# Redesigning a nanobody against an NTP pyrophosphohydrolase

The starting design is a nanobody that sits on its target using CDR2, CDR3 and part of its framework. The target is an NTP pyrophosphohydrolase from Chloroflexota, possibly a single domain of it. All structures and outcomes here are computed, and none is measured.

Target sequence: MDINQNKKIIASGGVIYRKNNGGEIIICHRTKTNLYALPKGKSENGENLENTALREVLEETGLQCKIIKSIGTIEYLVPQEGKYLPKEVTFFLMEIIGGNLENHDHEFDTVQWIEIQYAKSILTFESESDIVSRIIESESIT

Starting nanobody: QVQLVESGGGLVQAGGSLRLSCAASGSIFSNNGVGWYRQAPGKQRELVAAILNPDKIIYADSVKGRFTLSRDNAKNTVYLQMNSLKPEDTAVYYCNVKSFDNYWGQGTQVTVSS

Backbone model:
């Protein structure tokens, strides 16, 4: 595996949570690759991780959110130009304060609520499922 | 405003079948996930089955293999086919649209006698 260790992609996103139906989160779907994912995207110059997460969530889901807390960071490799780059994604727990799902951009074909307990069977990447599992454990302690 | 109307509930003997319907006053199903939930006396409301767009279907473990969820977009209706019914399936069954406003129907009673 050919890895470009001089570059790393920095990204952030959100687990958008509501208490409906015992807990629901937003999951995004891209039909072309059959990808079920949490909303996230790359940092832009001058952006901290929180502002990246809020901006990407608004763009990709149409939802205005506030950050409740950091959940964690995952790292994986993405292919680029015959090599692989490390990508690091930090996820924040988010609560909706406004917006409308109909306003999501074209990054994903569908943006939908799902009961949080089924996220593991739906999300394409185990690392994103693990992020969601941390929220399930946290909410059950309270 | 969206109205959801459930139908098809009733009394049935164990081992029997029922088909529940949820009809909407609009095209809300084409853009949103739809779920069937149930609530038995003294219990929390629980998911029975859900369909996500474009066509991912989720079933609760307790009904998997016995219940089948389907959708007819032309009629703006989702169906829950319930086979091999058991007394523990006795509950009020609710249709839910997972839109921003989270619409619910009024429910339909299913009673399974032993």
């Amino acid at each position: 595996m050919d890895i470009n260790q001089n570059k790393k992609i920095i990204a952030s996103g959100g687990v958008i949570y509501r208490k409906n139906n015992g807990g629901e989160i937003i999951i995004c779907h891209r039909t072309k690759t059959n990808l079920y994912a949490l909303p996230k995207g790359k940092s832009e110059n001058g952006e901290n991780l929180e502002n990246t997460a809020l901006r990407e969530v608004l763009e990709e889901t149409g939802l205005q959110c506030k950050i409740i807390k950091s959940i964690g960071t995952i790292e994986y490799l993405v292919p680029q130009e015959g090599k692989y780059l490390p990508k690091e994604v930090t996820f924040f727990l988010m609560e909706i304060i406004g917006g409308n799902l109909e306003n999501h951009d074209h990054e994903f074909d569908t943006v939908q609520w799902i009961e949080i307990q089924y996220a593991k069977s739906i999300l394409t990447f185990e690392s994103e499922s693990d992020i969601v599992s941390r929220i399930i454990e946290s909410e059950s302690i309270t | 405003q969206v109205q959801l109307v459930e139908s098809g509930g009733g009394l049935v003997q164990a081992g029997g079948s029922l088909r529940l319907s949820c009809a909407a006053s609009g095209s809300i199903f084409s853009n949103n996930g739809v779920g069937w939930y149930r609530q038995a006396p003294g219990k929390q409301r629980e998911l029975v089955a859900a369909i996500l767009n474009p066509d991912k279907i989720i079933y609760a473990d307790s009904v998997k293999g016995r219940f089948t969820l389907s959708r007819d977009n032309a009629k703006n209706t989702v169906y829950l086919q319930m086979n091999s019914l058991k007394p523990e399936d006795t509950a009020v069954y609710y249709c839910n649209v997972k839109s921003f406003d989270n619409y619910w129907g009024q429910g339909t009673q299913v009673t399974v006698s032993s």

Residues are numbered sequentially along each chain, not by an antibody scheme, and every replacement is in the binder.

CDR2 lies against a strand and a helix of the target: binder L52 and N53 meet target Q112, while binder I58 rests on target I114, Y118 and I122. In CDR3, binder K98 forms salt bridges with target E24 and E115, and the backbone of binder S99 and F100 hydrogen-bonds to target R18. Framework residues Y37 and L47 both reach target E115.

## Round 1: What does L52M do in CDR2?

It is predicted to be neutral, so leucine stays. Leucine packs against target Q112 and I114, and the longer methionine also reaches target I27, Y36 and I122. Elsewhere, binder N96 loses its hydrogen bond to target N21. Touching more residues does not necessarily make a better design.

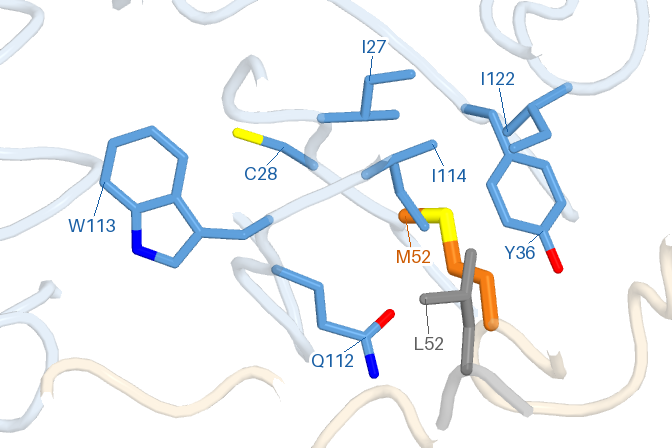
L52M near target Y36, Q112, I114 and I122, with the old side chain gray, the new one orange and target residues blue. Here and below, any dashes link polar atoms that lie close in one sampled model; the discussion ignores those that don't recur across predictions.

## Round 2: How does F100N fare in CDR3?

The modelled interface improves greatly, and F100N is carried forward. Phenylalanine lies against target L63. Asparagine keeps the backbone bond to target R18 and settles against a target loop, hydrogen-bonding to the target's own N100 and the backbone of L101. Its small amide probably suits the loop's polar groups, which a phenyl ring cannot satisfy. Binder L52 also gains packing on target Y36, and binder N53 another bond to target Q112.

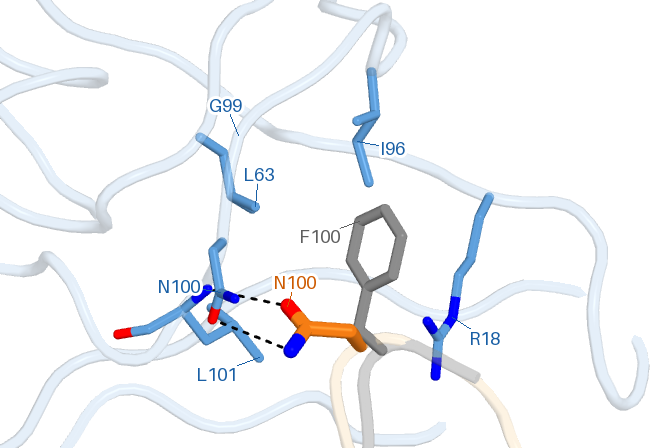
F100N with target R18, L63, N100 and L101.

## Round 3: What happens with S99G in CDR3?

The calculation shows no real preference, and serine remains. Both residues bond to target R18 and W113 through their backbone, which suggests that the hydroxyl contributes little.

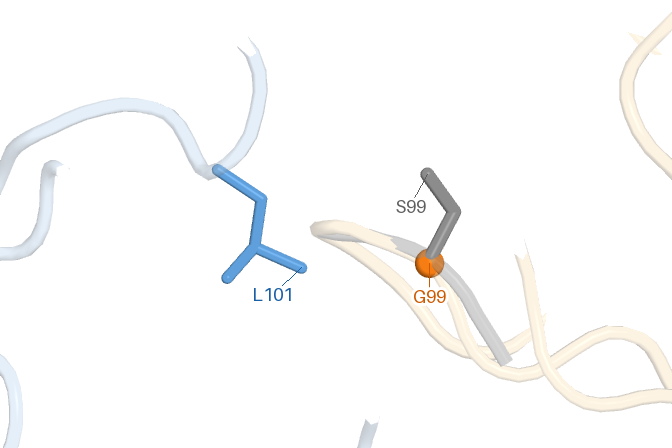
S99G beside target L101.

## Round 4: What is the effect of N32K in CDR1?

It is expected to hurt badly and is dropped. Asparagine only grazes target Q112, whereas lysine forms a salt bridge with target E102. However, binder L52 leaves target Y36, binder N53 loses a bond to target Q112, and binder N100 no longer packs on target L101. The new charge pair may pull the binder out of a better fit.

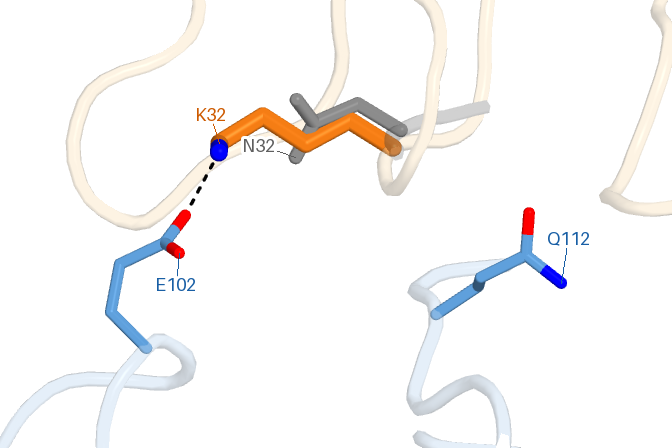
N32K with target E102 and Q112.

## Round 5: What does N100L do in CDR3?

It is predicted to be deleterious, so asparagine stays. Leucine is similar in size but has no side-chain hydrogen-bonding groups. The bonds to target R18, N100 and L101 give way to glancing contacts, suggesting that size alone is not enough here.

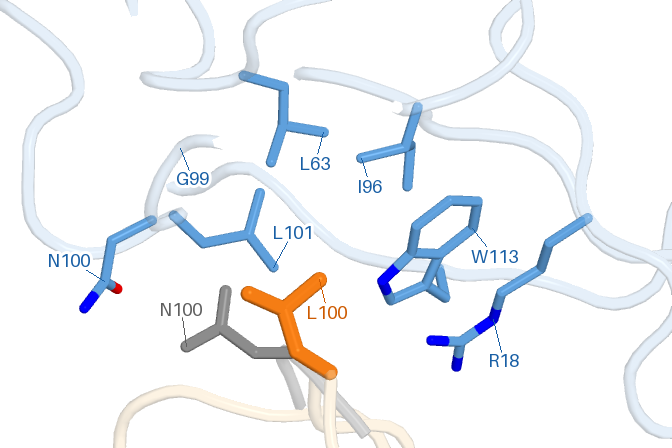
N100L among target R18, L63, N100 and L101.

## Round 6: How does K98T play out in CDR3?

The calculation strongly disfavors it, and lysine is retained. Lysine packs on target W113 and pairs with the acidic target residues E24 and E115. With the short, uncharged threonine, the binder cannot be placed reliably at all, so lysine's reach and charge probably anchor the complex.

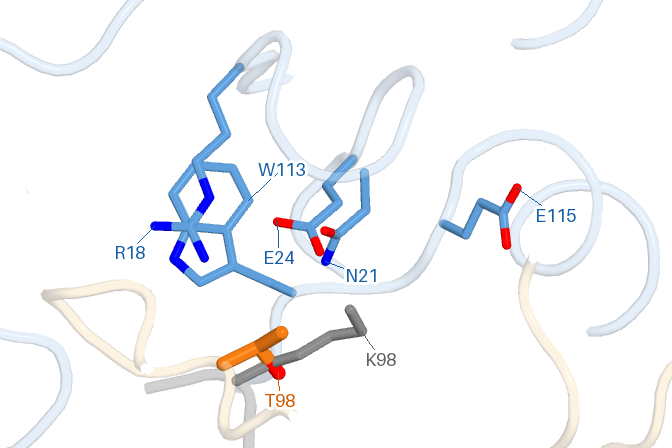
K98T with target E24, W113 and E115.

## Round 7: What follows from N100K in CDR3?

The modelled interface deteriorates sharply, and the replacement is discarded. Lysine keeps the backbone bond to target R18 but loses asparagine's hold on target N100 and L101. Although it can donate hydrogen bonds, it is probably too long for this loop, and its charge may sit poorly near R18.

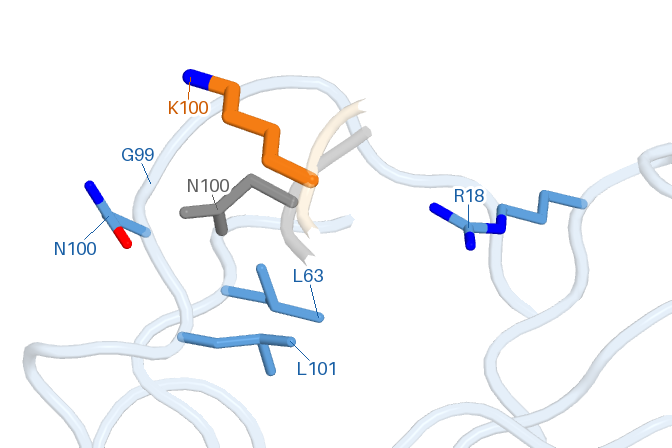
N100K with target R18, N100 and L101.

## Round 8: And N100I at the same position?

This is expected to hurt severely, so asparagine again stays. Isoleucine retains only the backbone bond to target R18. Like the other alternatives tried here, it lacks the amide that seems to secure the target loop.

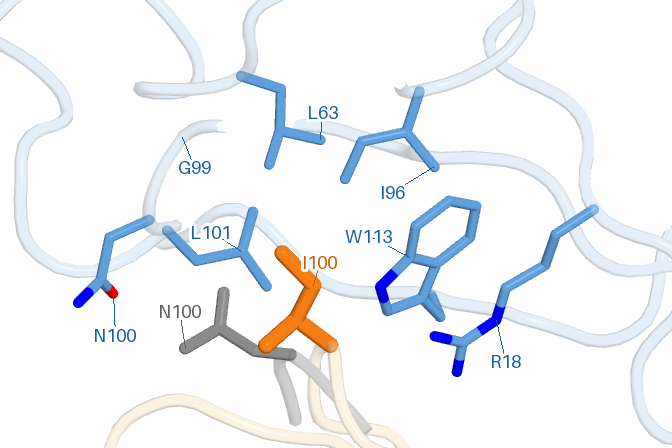
N100I near target R18, N100 and L101.

## Round 9: What does S99D do in CDR3?

The predicted effect is neutral, and serine is kept. Aspartate preserves the backbone bonds to target R18 and W113, and its charge finds no new partner.

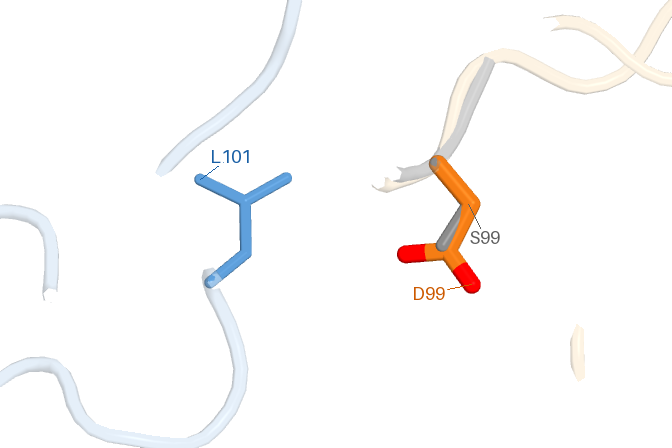
S99D beside target L101.

## Round 10: How does N53D fare in CDR2?

It is expected neither to help nor to hurt, and is not adopted. Aspartate gives up asparagine's side-chain bond to target Q112, but keeps the backbone bond and adds packing on target T110. The side-chain bond appears dispensable.

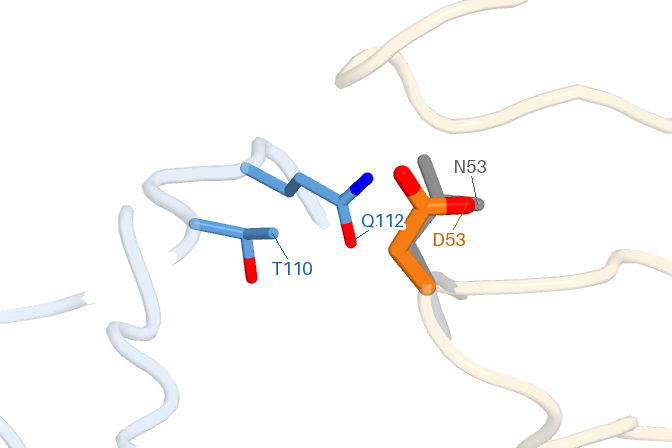
N53D with target T110 and Q112.

## Round 11: What happens with N96Y at the base of CDR3?

It is predicted to be highly deleterious and is set aside. In the best design so far, asparagine only brushes target N21, yet tyrosine leaves the complex without a dependable binding geometry. The ring may be too bulky, or may disturb the shape of CDR3.

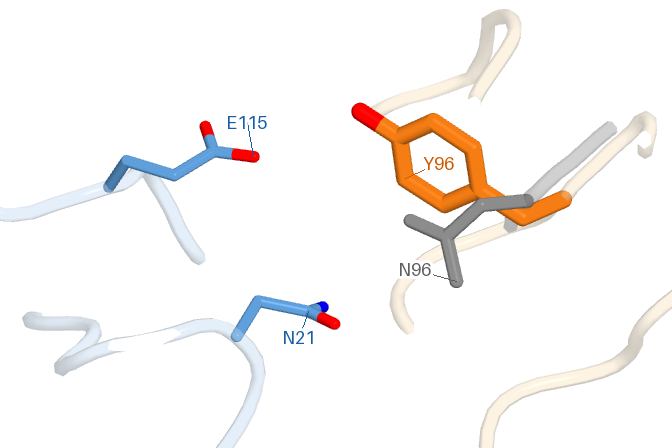
N96Y near target N21 and E115.

## Round 12: What about N96D?

The calculation heavily disfavors it, so asparagine remains. Aspartate makes the same faint contact with target N21, while binder L52 loses its packing on target Y36 and Q112. The local contacts do not explain the result, though negative charge near target E24 may be unwelcome.

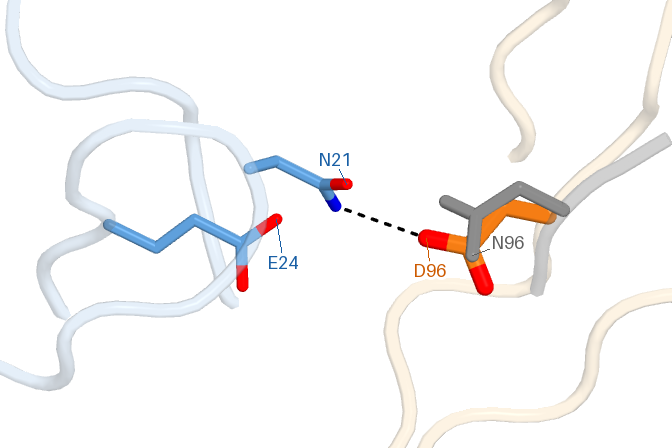
N96D near target N21 and E24.

## Round 13: What is the effect of N102E in CDR3?

It is predicted to be beneficial and joins F100N in the best design so far. Asparagine hydrogen-bonds to target N21 and E24, whereas glutamate bonds to target N20 and N21. Its longer reach and hydrogen-bond acceptors plausibly suit these loop amides well enough to offset the nearby like charge of target E24.

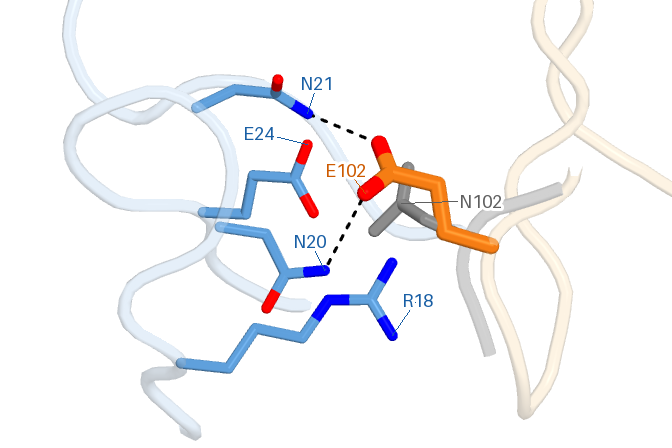
N102E with target N20, N21 and E24.

## Round 14: How does I58K play out in CDR2?

The modelled interface deteriorates, and isoleucine stays. Isoleucine covers target I114, Y118 and I122, while lysine touches only Y118. This hydrophobic patch likely prefers a branched, nonpolar partner to a flexible, charged one.

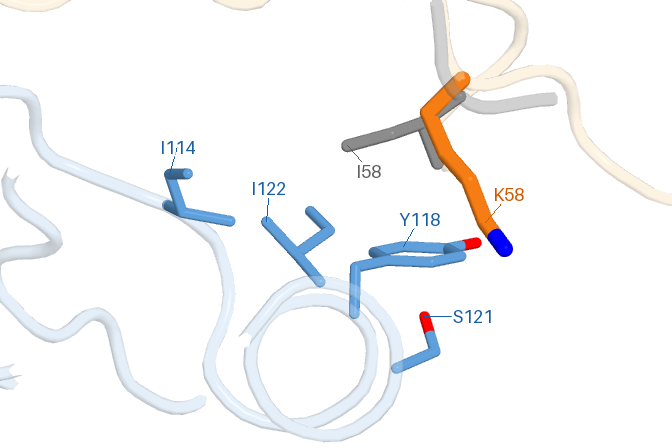
I58K with target I114, Y118 and I122.

## Round 15: What does S99R do in CDR3?

The calculation treats it as neutral, leaving serine in place. Arginine forms a salt bridge with the target's E102 and keeps the backbone bond to target W113, but loses the one to target R18. The gain and loss may cancel.

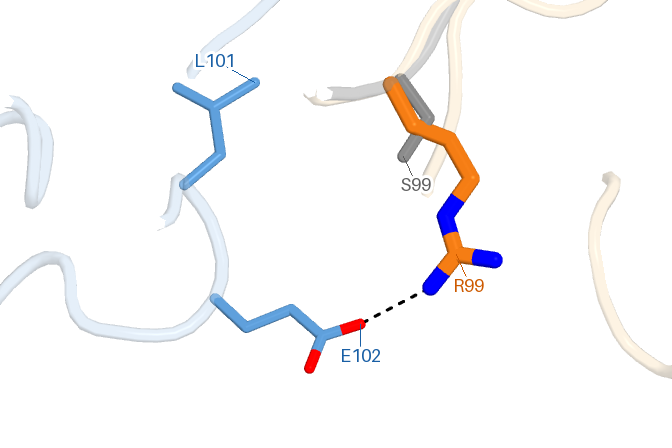
S99R with target L101 and E102.

## Round 16: What follows from L52V in CDR2?

It is expected to help and is carried forward. Valine gives up leucine's contact with target Q112 but still packs on target Y36, I114 and I122. Neighboring binder I51 gains a backbone hydrogen bond to target Q112. A shorter side chain than leucine or methionine may let CDR2 lie closer to the target strand.

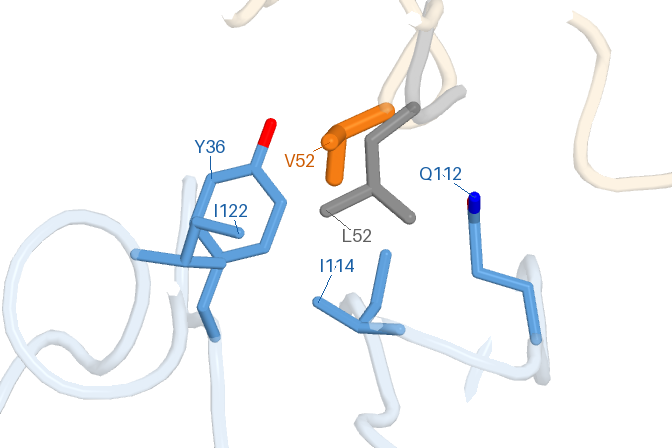
L52V with target Y36, Q112, I114 and I122.

## Round 17: How does E102L fare in CDR3?

It is predicted to be strongly deleterious, so glutamate is retained. Leucine packs on target N20 but cannot reproduce the hydrogen bonds to target N20 and N21, and binder I51 loses its bond to target Q112. Those polar contacts seem to matter more than relieving the repulsion from target E24.

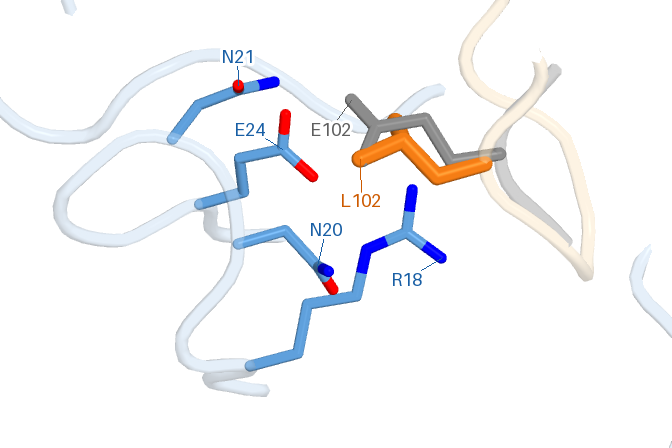
E102L with target N20, N21 and E24.

## The final design

The best design overall combines L52V, F100N and N102E. Its interface is modelled with confidence, and the calculation favors it over the start by a wide margin.

Final nanobody: QVQLVESGGGLVQAGGSLRLSCAASGSIFSNNGVGWYRQAPGKQRELVAAIVNPDKIIYADSVKGRFTLSRDNAKNTVYLQMNSLKPEDTAVYYCNVKSNDEYWGQGTQVTVSS

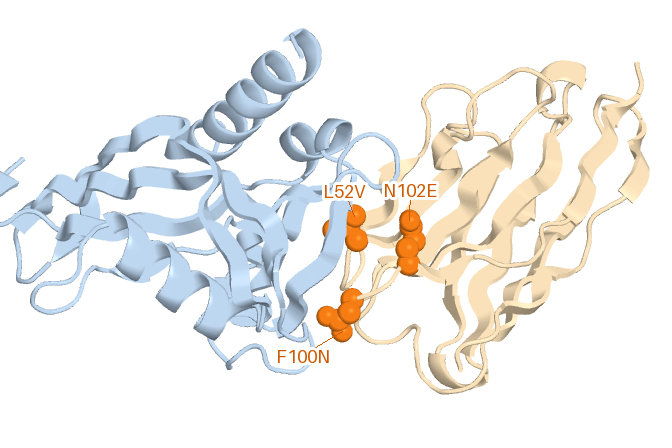
The whole final complex, with the target pale blue, the binder pale orange and the side chains that differ from the start as orange spheres.

## What this target wants from a binder

In CDR3, the predictions favor polar side chains matched to their partners. These are lysine at binder position 98 for target E24 and W113, asparagine at 100 for the target's N100 and L101 loop, and glutamate at 102 for target N20 and N21. Position 99 appears to work through its backbone and tolerates glycine, aspartate and arginine.

In CDR2, they favor compact hydrophobic residues: valine at 52 against target Y36, I114 and I122, and isoleucine at 58 against the helix bearing target Y118 and I122. The backbone at binder positions 51 and 53 bonds to target Q112, and either asparagine or aspartate serves at 53.

The predictions argue against hydrophobic residues at binder positions 100 and 102, lysine at 32, 58 or 100, and threonine at 98. They also favor keeping asparagine at 96, where both a bulky and an acidic replacement are heavily penalized despite how little that position touches the target.